# Replacements in a helical minibinder against a PEGA domain-containing protein

The binder covered a surface of strands, loops and a short helical stretch in the C-terminal half of the target, a PEGA domain-containing protein from Candidatus Coatesbacteria. This surface mixed exposed hydrophobic side chains with acidic ones, and all three helices of the 64-residue binder reached it. Nothing was tested in an assay: the structures and all effects on binding were model predictions.

Target sequence: MVLILLLSCGGEEMKTLFKKEIDSGIMIEAVAGENTPLDGIVEVCKCGEHHQIITEGYTGASIPLYPGTYDLRIKARGDEIWITEVEVKEGEFTYRKVRFPNAQMLVQLIDGENHLDASVLIYRVDSPDLSVADTWTETVIDLPPGEYFAVVEFVGMRGVIDNINLSEDDRKTYSITVDDLEQVE

Starting binder sequence: MRFSREMEEQIRRLVERLETMSPEERARRIIEIIRFQARRGGEQSEEIIAVLLEIFEAFARLDQ

Computed backbone of the complex, before any changes:
Amino acid sequence: MVLILLLSCGGEEMKTLFKKEIDSGIMIEAVAGENTPLDGIVEVCKCGEHHQIITEGYTGASIPLYPGTYDLRIKARGDEIWITEVEVKEGEFTYRKVRFPNAQMLVQLIDGENHLDASVLIYRVDSPDLSVADTWTETVIDLPPGEYFAVVEFVGMRGVIDNINLSEDDRKTYSITVDDLEQVE
Amino acid sequence: MRFSREMEEQIRRLVERLETMSPEERARRIIEIIRFQARRGGEQSEEIIAVLLEIFEAFARLDQ
């Protein structure tokens, strides 16, 4: 009788043990400025050991972690923020909201009174090998504060807008005319 | 038709952008570029227009 009772209870005990292994962690939300959601990476380190990543996850998703204290590096848009000494308690998911500094800009290509639809590529001055934004004229662009230049392309034509300096919370418009574009080969 | 590397990159990027648009927006954008090129004139503009028409026809087949 005792053996039979032990066998009938075994499944519930195993089920409970597996549930405890998943019941704690973190959830990090990243935003640009006040309210614009950002897709980002959460790198989880032991407290004080920033070169040793235990695990990774995404902003906006639950990241399971055993109870403990962690340092987190949140990466988005080539920017990063550290949150240190984040406590994770048994049975809980610790929530943190991280605000990245943000600015807004918009590019216009003008032909007389007309605003043309053209390709816009934004580059950081200090890292010009890859664009940080690939979008269109007349579209609001969210970027970290910093120094940029823009390349405007309208098939067969190309122009550059230099000296784009964005501070936190800026909302700036930059215009170039078709007459300022150069013909490409 | 032969274009420079820069022009080929512009065309490739244009195609990528057009893929994100509705058929109506795509057509409007292509026509806008063709009108600009027709106003510019010249041999390069004629070659660009020919490519834009090929791109337009390719998307029309995919949209069906």
């Amino acid at each position: 009788m005792v053996l039979i009772l032990l066998l009938s209870c075994g499944g519930e005990e195993m089920k409970t043990l597996f549930k405890k292994e998943i019941d704690s962690g973190i959830m990090i939300e990243a935003v640009a400025g006040e309210n614009t959601p950002l897709d980002g990476i959460v790198e989880v380190c032991k407290c004080g050991e920033h070169h040793q990543i235990i695990t990774e996850g995404y902003t906006g998703a639950s990241i399971p972690l055993y109870p403990g204290t962690y340092d987190l590096r949140i990466k988005a848009r080539g920017d990063e923020i550290w949150i240190t000494e984040v406590e994770v308690k048994e049975g809980e998911f610790t929530y943190r909201k991280v605000r990245f500094p943000n600015a807004q800009m918009l590019v216009q290509l003008i032909d007389g009174e007309n605003h043309l639809d053209a390709s816009v590529l934004i580059y950081r001055v200090d890292s010009p090998d890859l664009s940080v934004a690939d979008t269109w004229t007349e579209t609001v662009i969210d970027l970290p504060p910093g120094e940029y230049f823009a390349v405007v392309e309208f098939v067969g034509m190309r122009g550059v807008i230099d000296n784009i300096n964005l501070s936190e919370d800026d909302r700036k418009t930059y215009s170039i005319t078709v007459d300022d574009l150069e013909q490409v080969e | 038709m032969r274009f420079s590397r820069e022009m080929e990159e512009q065309i490739r990027r244009l195609v990528e952008r057009l893929e994100t648009m509705s058929p109506e927006e795509r057509a409007r954008r292509i026509i806008e570029i063709i009108r600009f090129q027709a106003r510019r004139g010249g041999e390069q503009s004629e070659e660009i227009i020919a490519v834009l028409l090929e791109i337009f026809e390719a998307f029309a087949r995919l949209d069906q």

Each mutant was made from, and compared with, the working design, meaning the best one up to that point. Below, residues numbered up to 64 are the binder's, and those above 100 are the target's.

## 1. Position 44

With glutamate in place of Gln44, in helix 3, the mutant ranked worse and was dropped. The glutamine had packed against Gln183 and hydrogen-bonded to both that residue and the backbone of Val184. Glutamate kept only the bond to Gln183. Unlike an amide, a carboxylate cannot donate hydrogen bonds, and its charge may have been unwelcome near the target's acidic C-terminus.

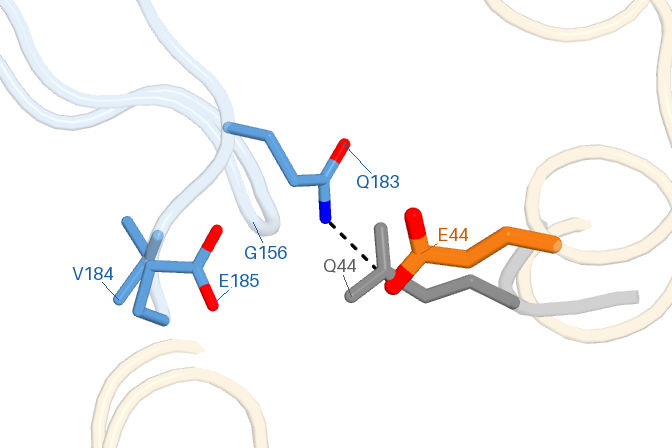
Glutamate (new, orange) in place of Gln44 (old, gray), with target residues Gly156, Gln183, Val184 and Glu185 in blue. Each close-up shows one of several predicted models, with close polar atoms joined by dashes; a bond that most other predictions lack is treated as absent in the text.

## 2. Position 13

Valine in place of Arg13, in helix 1, increased predicted affinity, and this mutant became the working design. Arginine had lain against Leu121 and formed salt bridges with Asp134 and Glu153, whereas valine rested on Trp136. Elsewhere, Arg17 gained a salt bridge with Asp117, and Glu32 no longer sat near that like charge. Met21 lost contact with Trp136, and Ile33 with Val155. The improved electrostatics around Asp117 may have helped offset the losses.

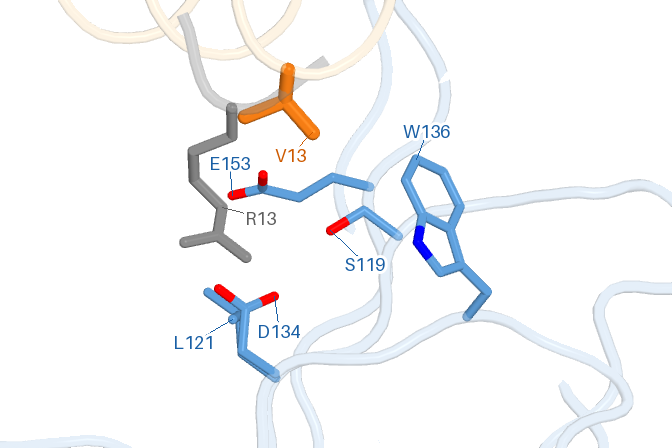
Valine in place of Arg13, with the target's Leu121, Asp134, Trp136 and Glu153.

## 3. Position 40

Isoleucine in place of Arg40, in helix 2, left the ranking about the same and was not adopted. Arginine had packed against Met157 and Gln183, with hydrogen bonds to Gln183 and the Gly156 backbone. Isoleucine only grazed Gln183, and packing by Gln44 and Ile48 was also lost. The contacts did not explain why this cost so little.

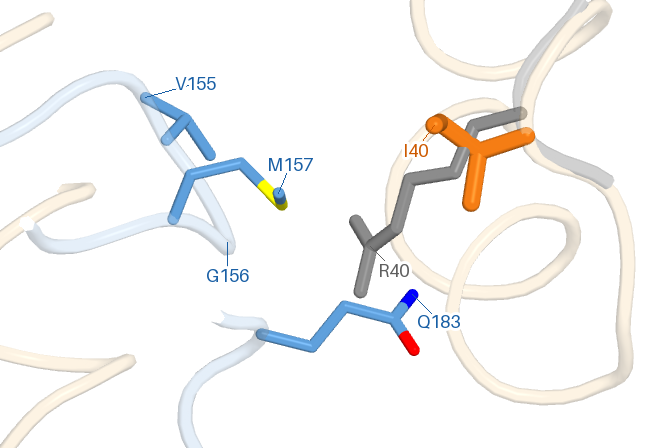
Isoleucine in place of Arg40, with the target's Gly156, Met157 and Gln183.

## 4. Position 13

A mutant with lysine in place of Val13 ranked better and became the working design. Where valine had offered only packing on Trp136, lysine hydrogen-bonded to Ser119 and restored a salt bridge with Asp134. Since arginine had also reached Asp134, charge alone could not account for the order of the three residues. The slimmer lysine may have fitted this spot more easily.

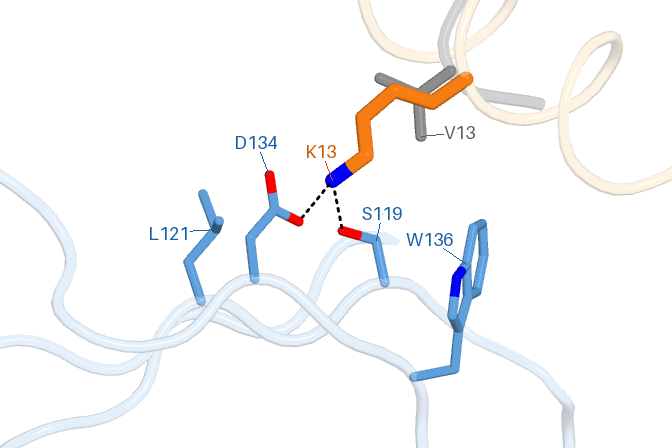
Lysine in place of Val13, with the target's Ser119, Asp134 and Trp136.

## 5. Position 39

Predicted affinity decreased with histidine in place of Arg39, in helix 2, so arginine stayed. Its salt bridge with Asp111 disappeared, and histidine made no lasting contact with the target. Shorter and mostly uncharged at neutral pH, histidine was probably a poor partner for that aspartate.

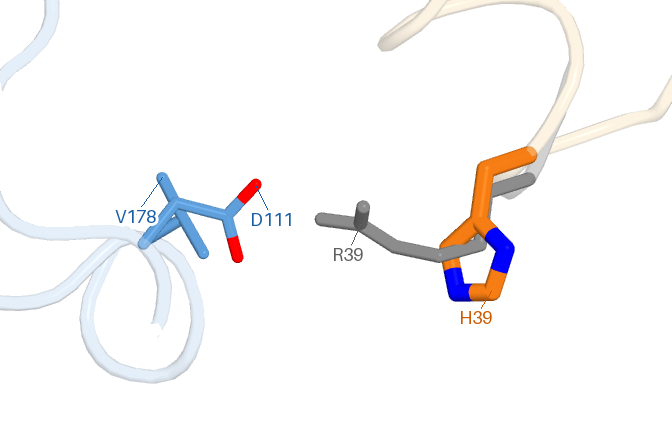
Histidine in place of Arg39, with the target's Asp111 and Val178.

## 6. Position 48

Glutamate in place of Ile48, in helix 3, ranked far worse and was discarded. Isoleucine had packed against Val155, while glutamate merely brushed Val155 and Gly156. New contacts from Ser4, Met7 and Gln44 to the target's tail did not compensate. The likely cost was exchanging hydrophobic packing for a charge beside a nonpolar side chain.

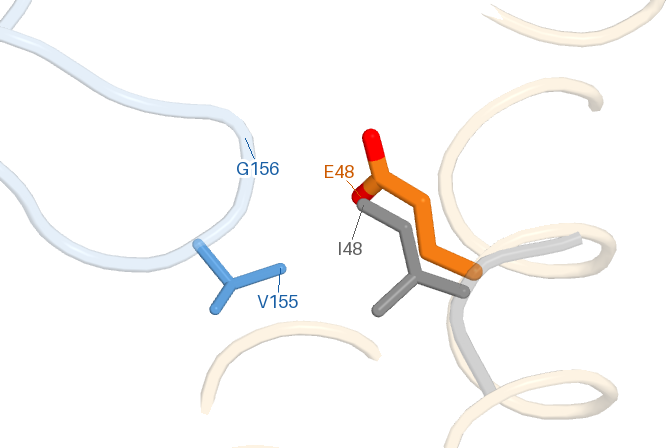
Glutamate in place of Ile48, with the target's Val155 and Gly156.

## 7. Positions 4 and 32

This mutant combined isoleucine in place of Ser4 with aspartate in place of Glu32; it ranked worse, and neither replacement was kept. In the binder's N-terminal loop, serine's hydrogen bond to the Glu185 backbone gave way to packing on that residue. In helix 2, aspartate lay against Leu116 as glutamate had. Gln44 also lost its bond to the Val184 backbone. Weaker anchoring of the target's tail was a plausible cause, but the effects of the two replacements could not be separated.

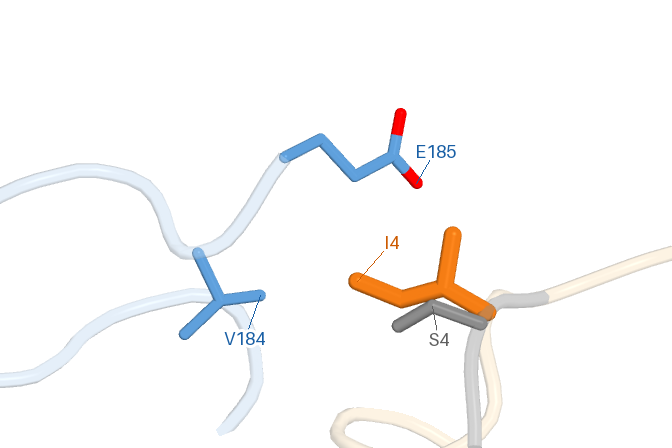
Isoleucine in place of Ser4, with the target's Val184 and Glu185.

## 8. Position 37

Methionine in place of Gln37, in helix 2, caused a large decrease in predicted affinity and was rejected. Glutamine had hydrogen-bonded to the backbone of Val155, a bond that methionine's largely nonpolar side chain is ill suited to make. The mutant could not be placed reliably on the target, so its contacts were unknown, but the result suggested that this bond helped position the binder.

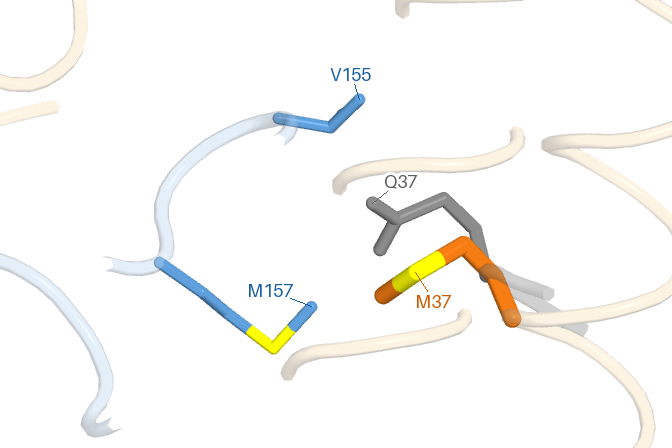
Methionine in place of Gln37, with the target's Val155 and Met157.

## 9. Position 39

With proline in place of Arg39, the mutant ranked far worse, and the working design stood. Like histidine, proline lost the Asp111 salt bridge and found no stable contact. Arg40 also let go of Gln183, and Ile48 of Val155, although Lys13 gained a salt bridge with Glu153 and Gln44 a hydrogen bond to Gln183. Proline lacks a backbone amide hydrogen and may have distorted helix 2, which would explain the heavier penalty.

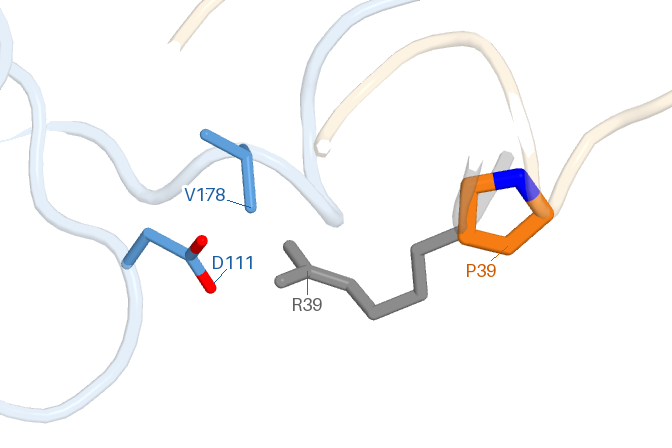
Proline in place of Arg39, with the target's Asp111 and Val178.

## 10. Position 32

Alanine in place of Glu32 sharply decreased predicted affinity and was not kept. Glutamate had packed against Leu116, while alanine touched Asn114 instead. Farther away, Ser4 lost its bond to Glu185 and Glu6 lost both Arg158 and Val184, while Met7 reached Val155 and Arg17 bonded to the Thr137 backbone. These scattered changes suggested that the binder had shifted without the longer side chain.

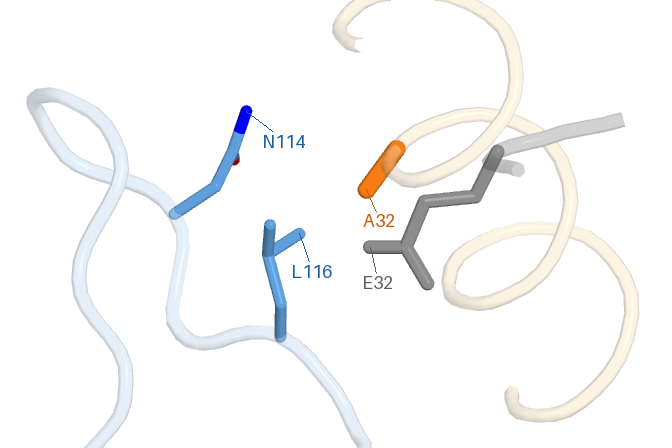
Alanine in place of Glu32, with the target's Asn114 and Leu116.

## 11. Position 6

Arginine in place of Glu6, in helix 1, made no clear difference to the ranking, and glutamate was retained. Glutamate had formed a salt bridge with Arg158 but sat near the like charge of Glu153. Arginine instead faced a like charge in Arg158, and both residues packed on Val184. With target charges of both signs nearby, neither choice seemed to have an advantage.

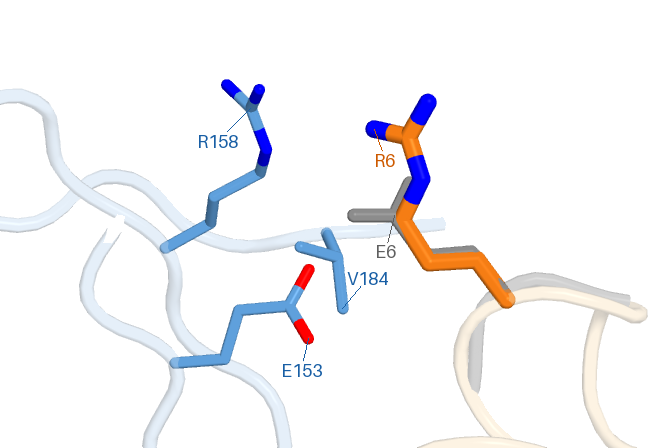
Arginine in place of Glu6, with the target's Glu153, Arg158 and Val184.

## 12. Positions 7 and 36

Isoleucine in place of Met7, together with valine in place of Phe36, increased predicted affinity, and both entered the working design. In helix 1, isoleucine kept methionine's contact with Gly156 and added Val184. In helix 2, valine still packed on Phe154 and Met157 but no longer reached Val178. Gln10 gained packing on Val155, while Arg40 lost its hydrogen bond to Gln183. The compact, branched side chains may have seated the helices better, though neither replacement was tried alone.

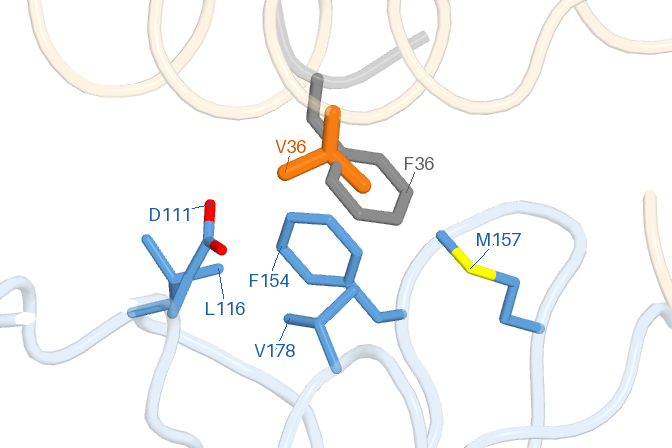
Valine in place of Phe36, with the target's Phe154, Met157 and Val178.

## 13. Position 17

The mutant carrying tryptophan in place of Arg17, in helix 1, ranked worse and was set aside. Arginine had both packed on Trp136 and formed a salt bridge with Asp117. Tryptophan touched both residues but offered no charge, the probable reason for the decline. Packing also rearranged: Ile11 reached Val155, Val36 moved from Met157 to Leu116, and Glu32 left Leu116.

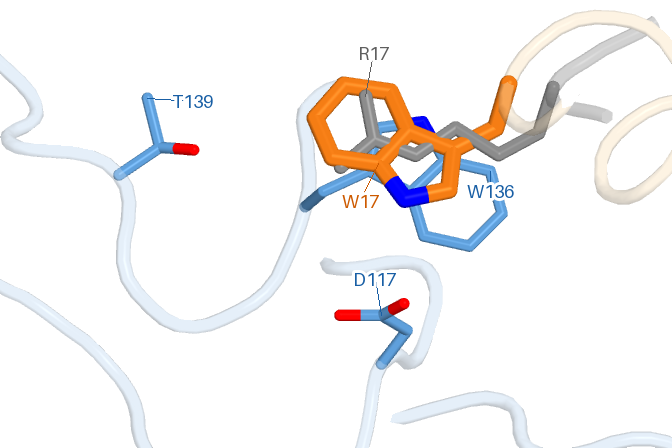
Tryptophan in place of Arg17, with the target's Asp117 and Trp136.

## 14. Position 17

Predicted affinity decreased steeply with glycine in place of Arg17, so arginine remained. Glycine held neither Asp117 nor Trp136, and a new salt bridge between Arg39 and Asp179 did not make up for this. The larger penalty than with tryptophan was consistent with losing packing as well as charge, and with glycine's tendency to destabilize helices.

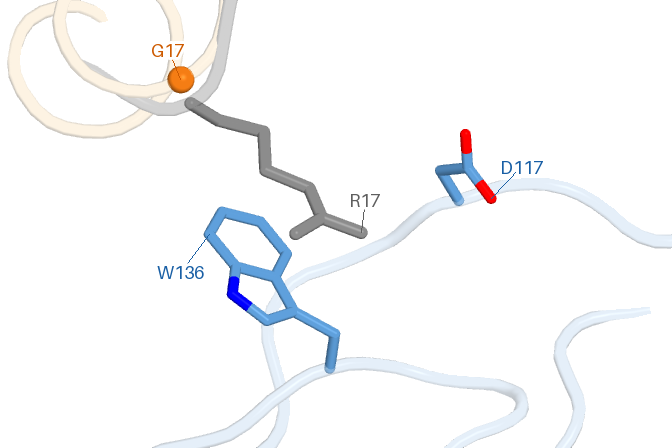
Glycine in place of Arg17, with the target's Asp117 and Trp136.

## 15. Position 62

Alanine in place of Leu62, near the end of helix 3, ranked about level with the working design and was not taken up. Neither side chain made a persistent contact with the target.

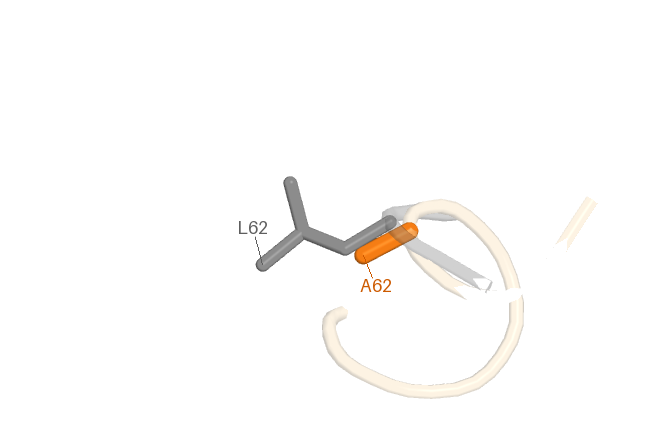
Alanine in place of Leu62, with no target residue near enough to draw.

## 16. Position 1

With phenylalanine in place of Met1, predicted affinity was essentially unchanged, and methionine stayed. Neither residue engaged the target steadily from the N-terminal loop, so the ring apparently had nothing to add.

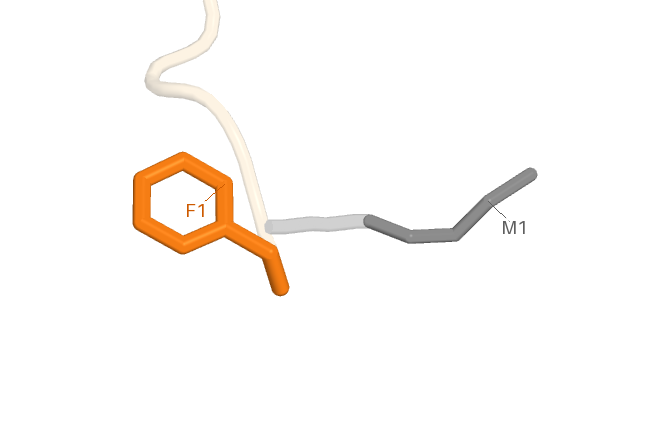
Phenylalanine in place of Met1, with the old binder laid onto the new pose and no target residue near enough to draw.

## The final design and what the predictions favored

The best design was the mutant from trial 12, which differed from the start by Ile7, Lys13 and Val36. It ranked far better than the starting binder, and its interface was predicted with confidence.

Final binder sequence: MRFSREIEEQIRKLVERLETMSPEERARRIIEIIRVQARRGGEQSEEIIAVLLEIFEAFARLDQ

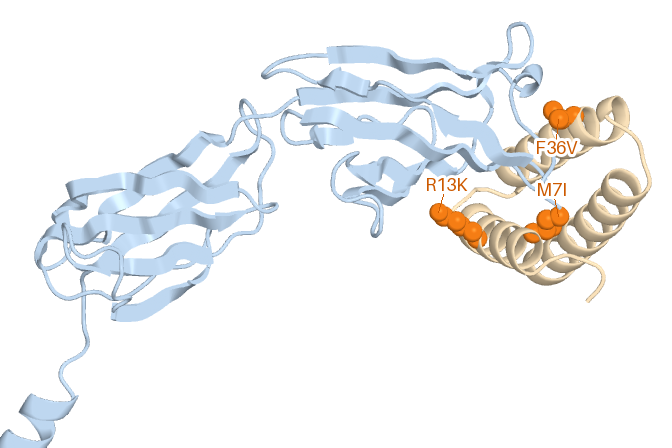
The final complex, with the target in pale blue, the binder in pale orange and the side chains that differ from the start as orange spheres.

The predictions favored hydrophobic cover over the target's Phe154 to Met157 segment. Ile48 on Val155 had direct support, while Ile7 and Val36 were supported only as a pair. Leu14 and Ile33 also packed there but were never varied. Glutamine was preferred at binder positions 37 and 44, where it bonded to the backbone of Val155 and Val184, respectively.

Around this center, the predictions favored long, positive side chains facing target aspartates: Lys13 at Asp134, Arg17 at Asp117 and over Trp136, and Arg39 at Asp111. Position 32 did best with glutamate lying against Leu116. Positions 1, 6, 40 and 62 tolerated the one replacement tried at each.

The changes to avoid, by these predictions, were negative charge at positions 44 and 48, loss of the amide at 37, loss of positive charge at 17 or 39, truncation to alanine at 32, and glycine or proline within the contacting helices.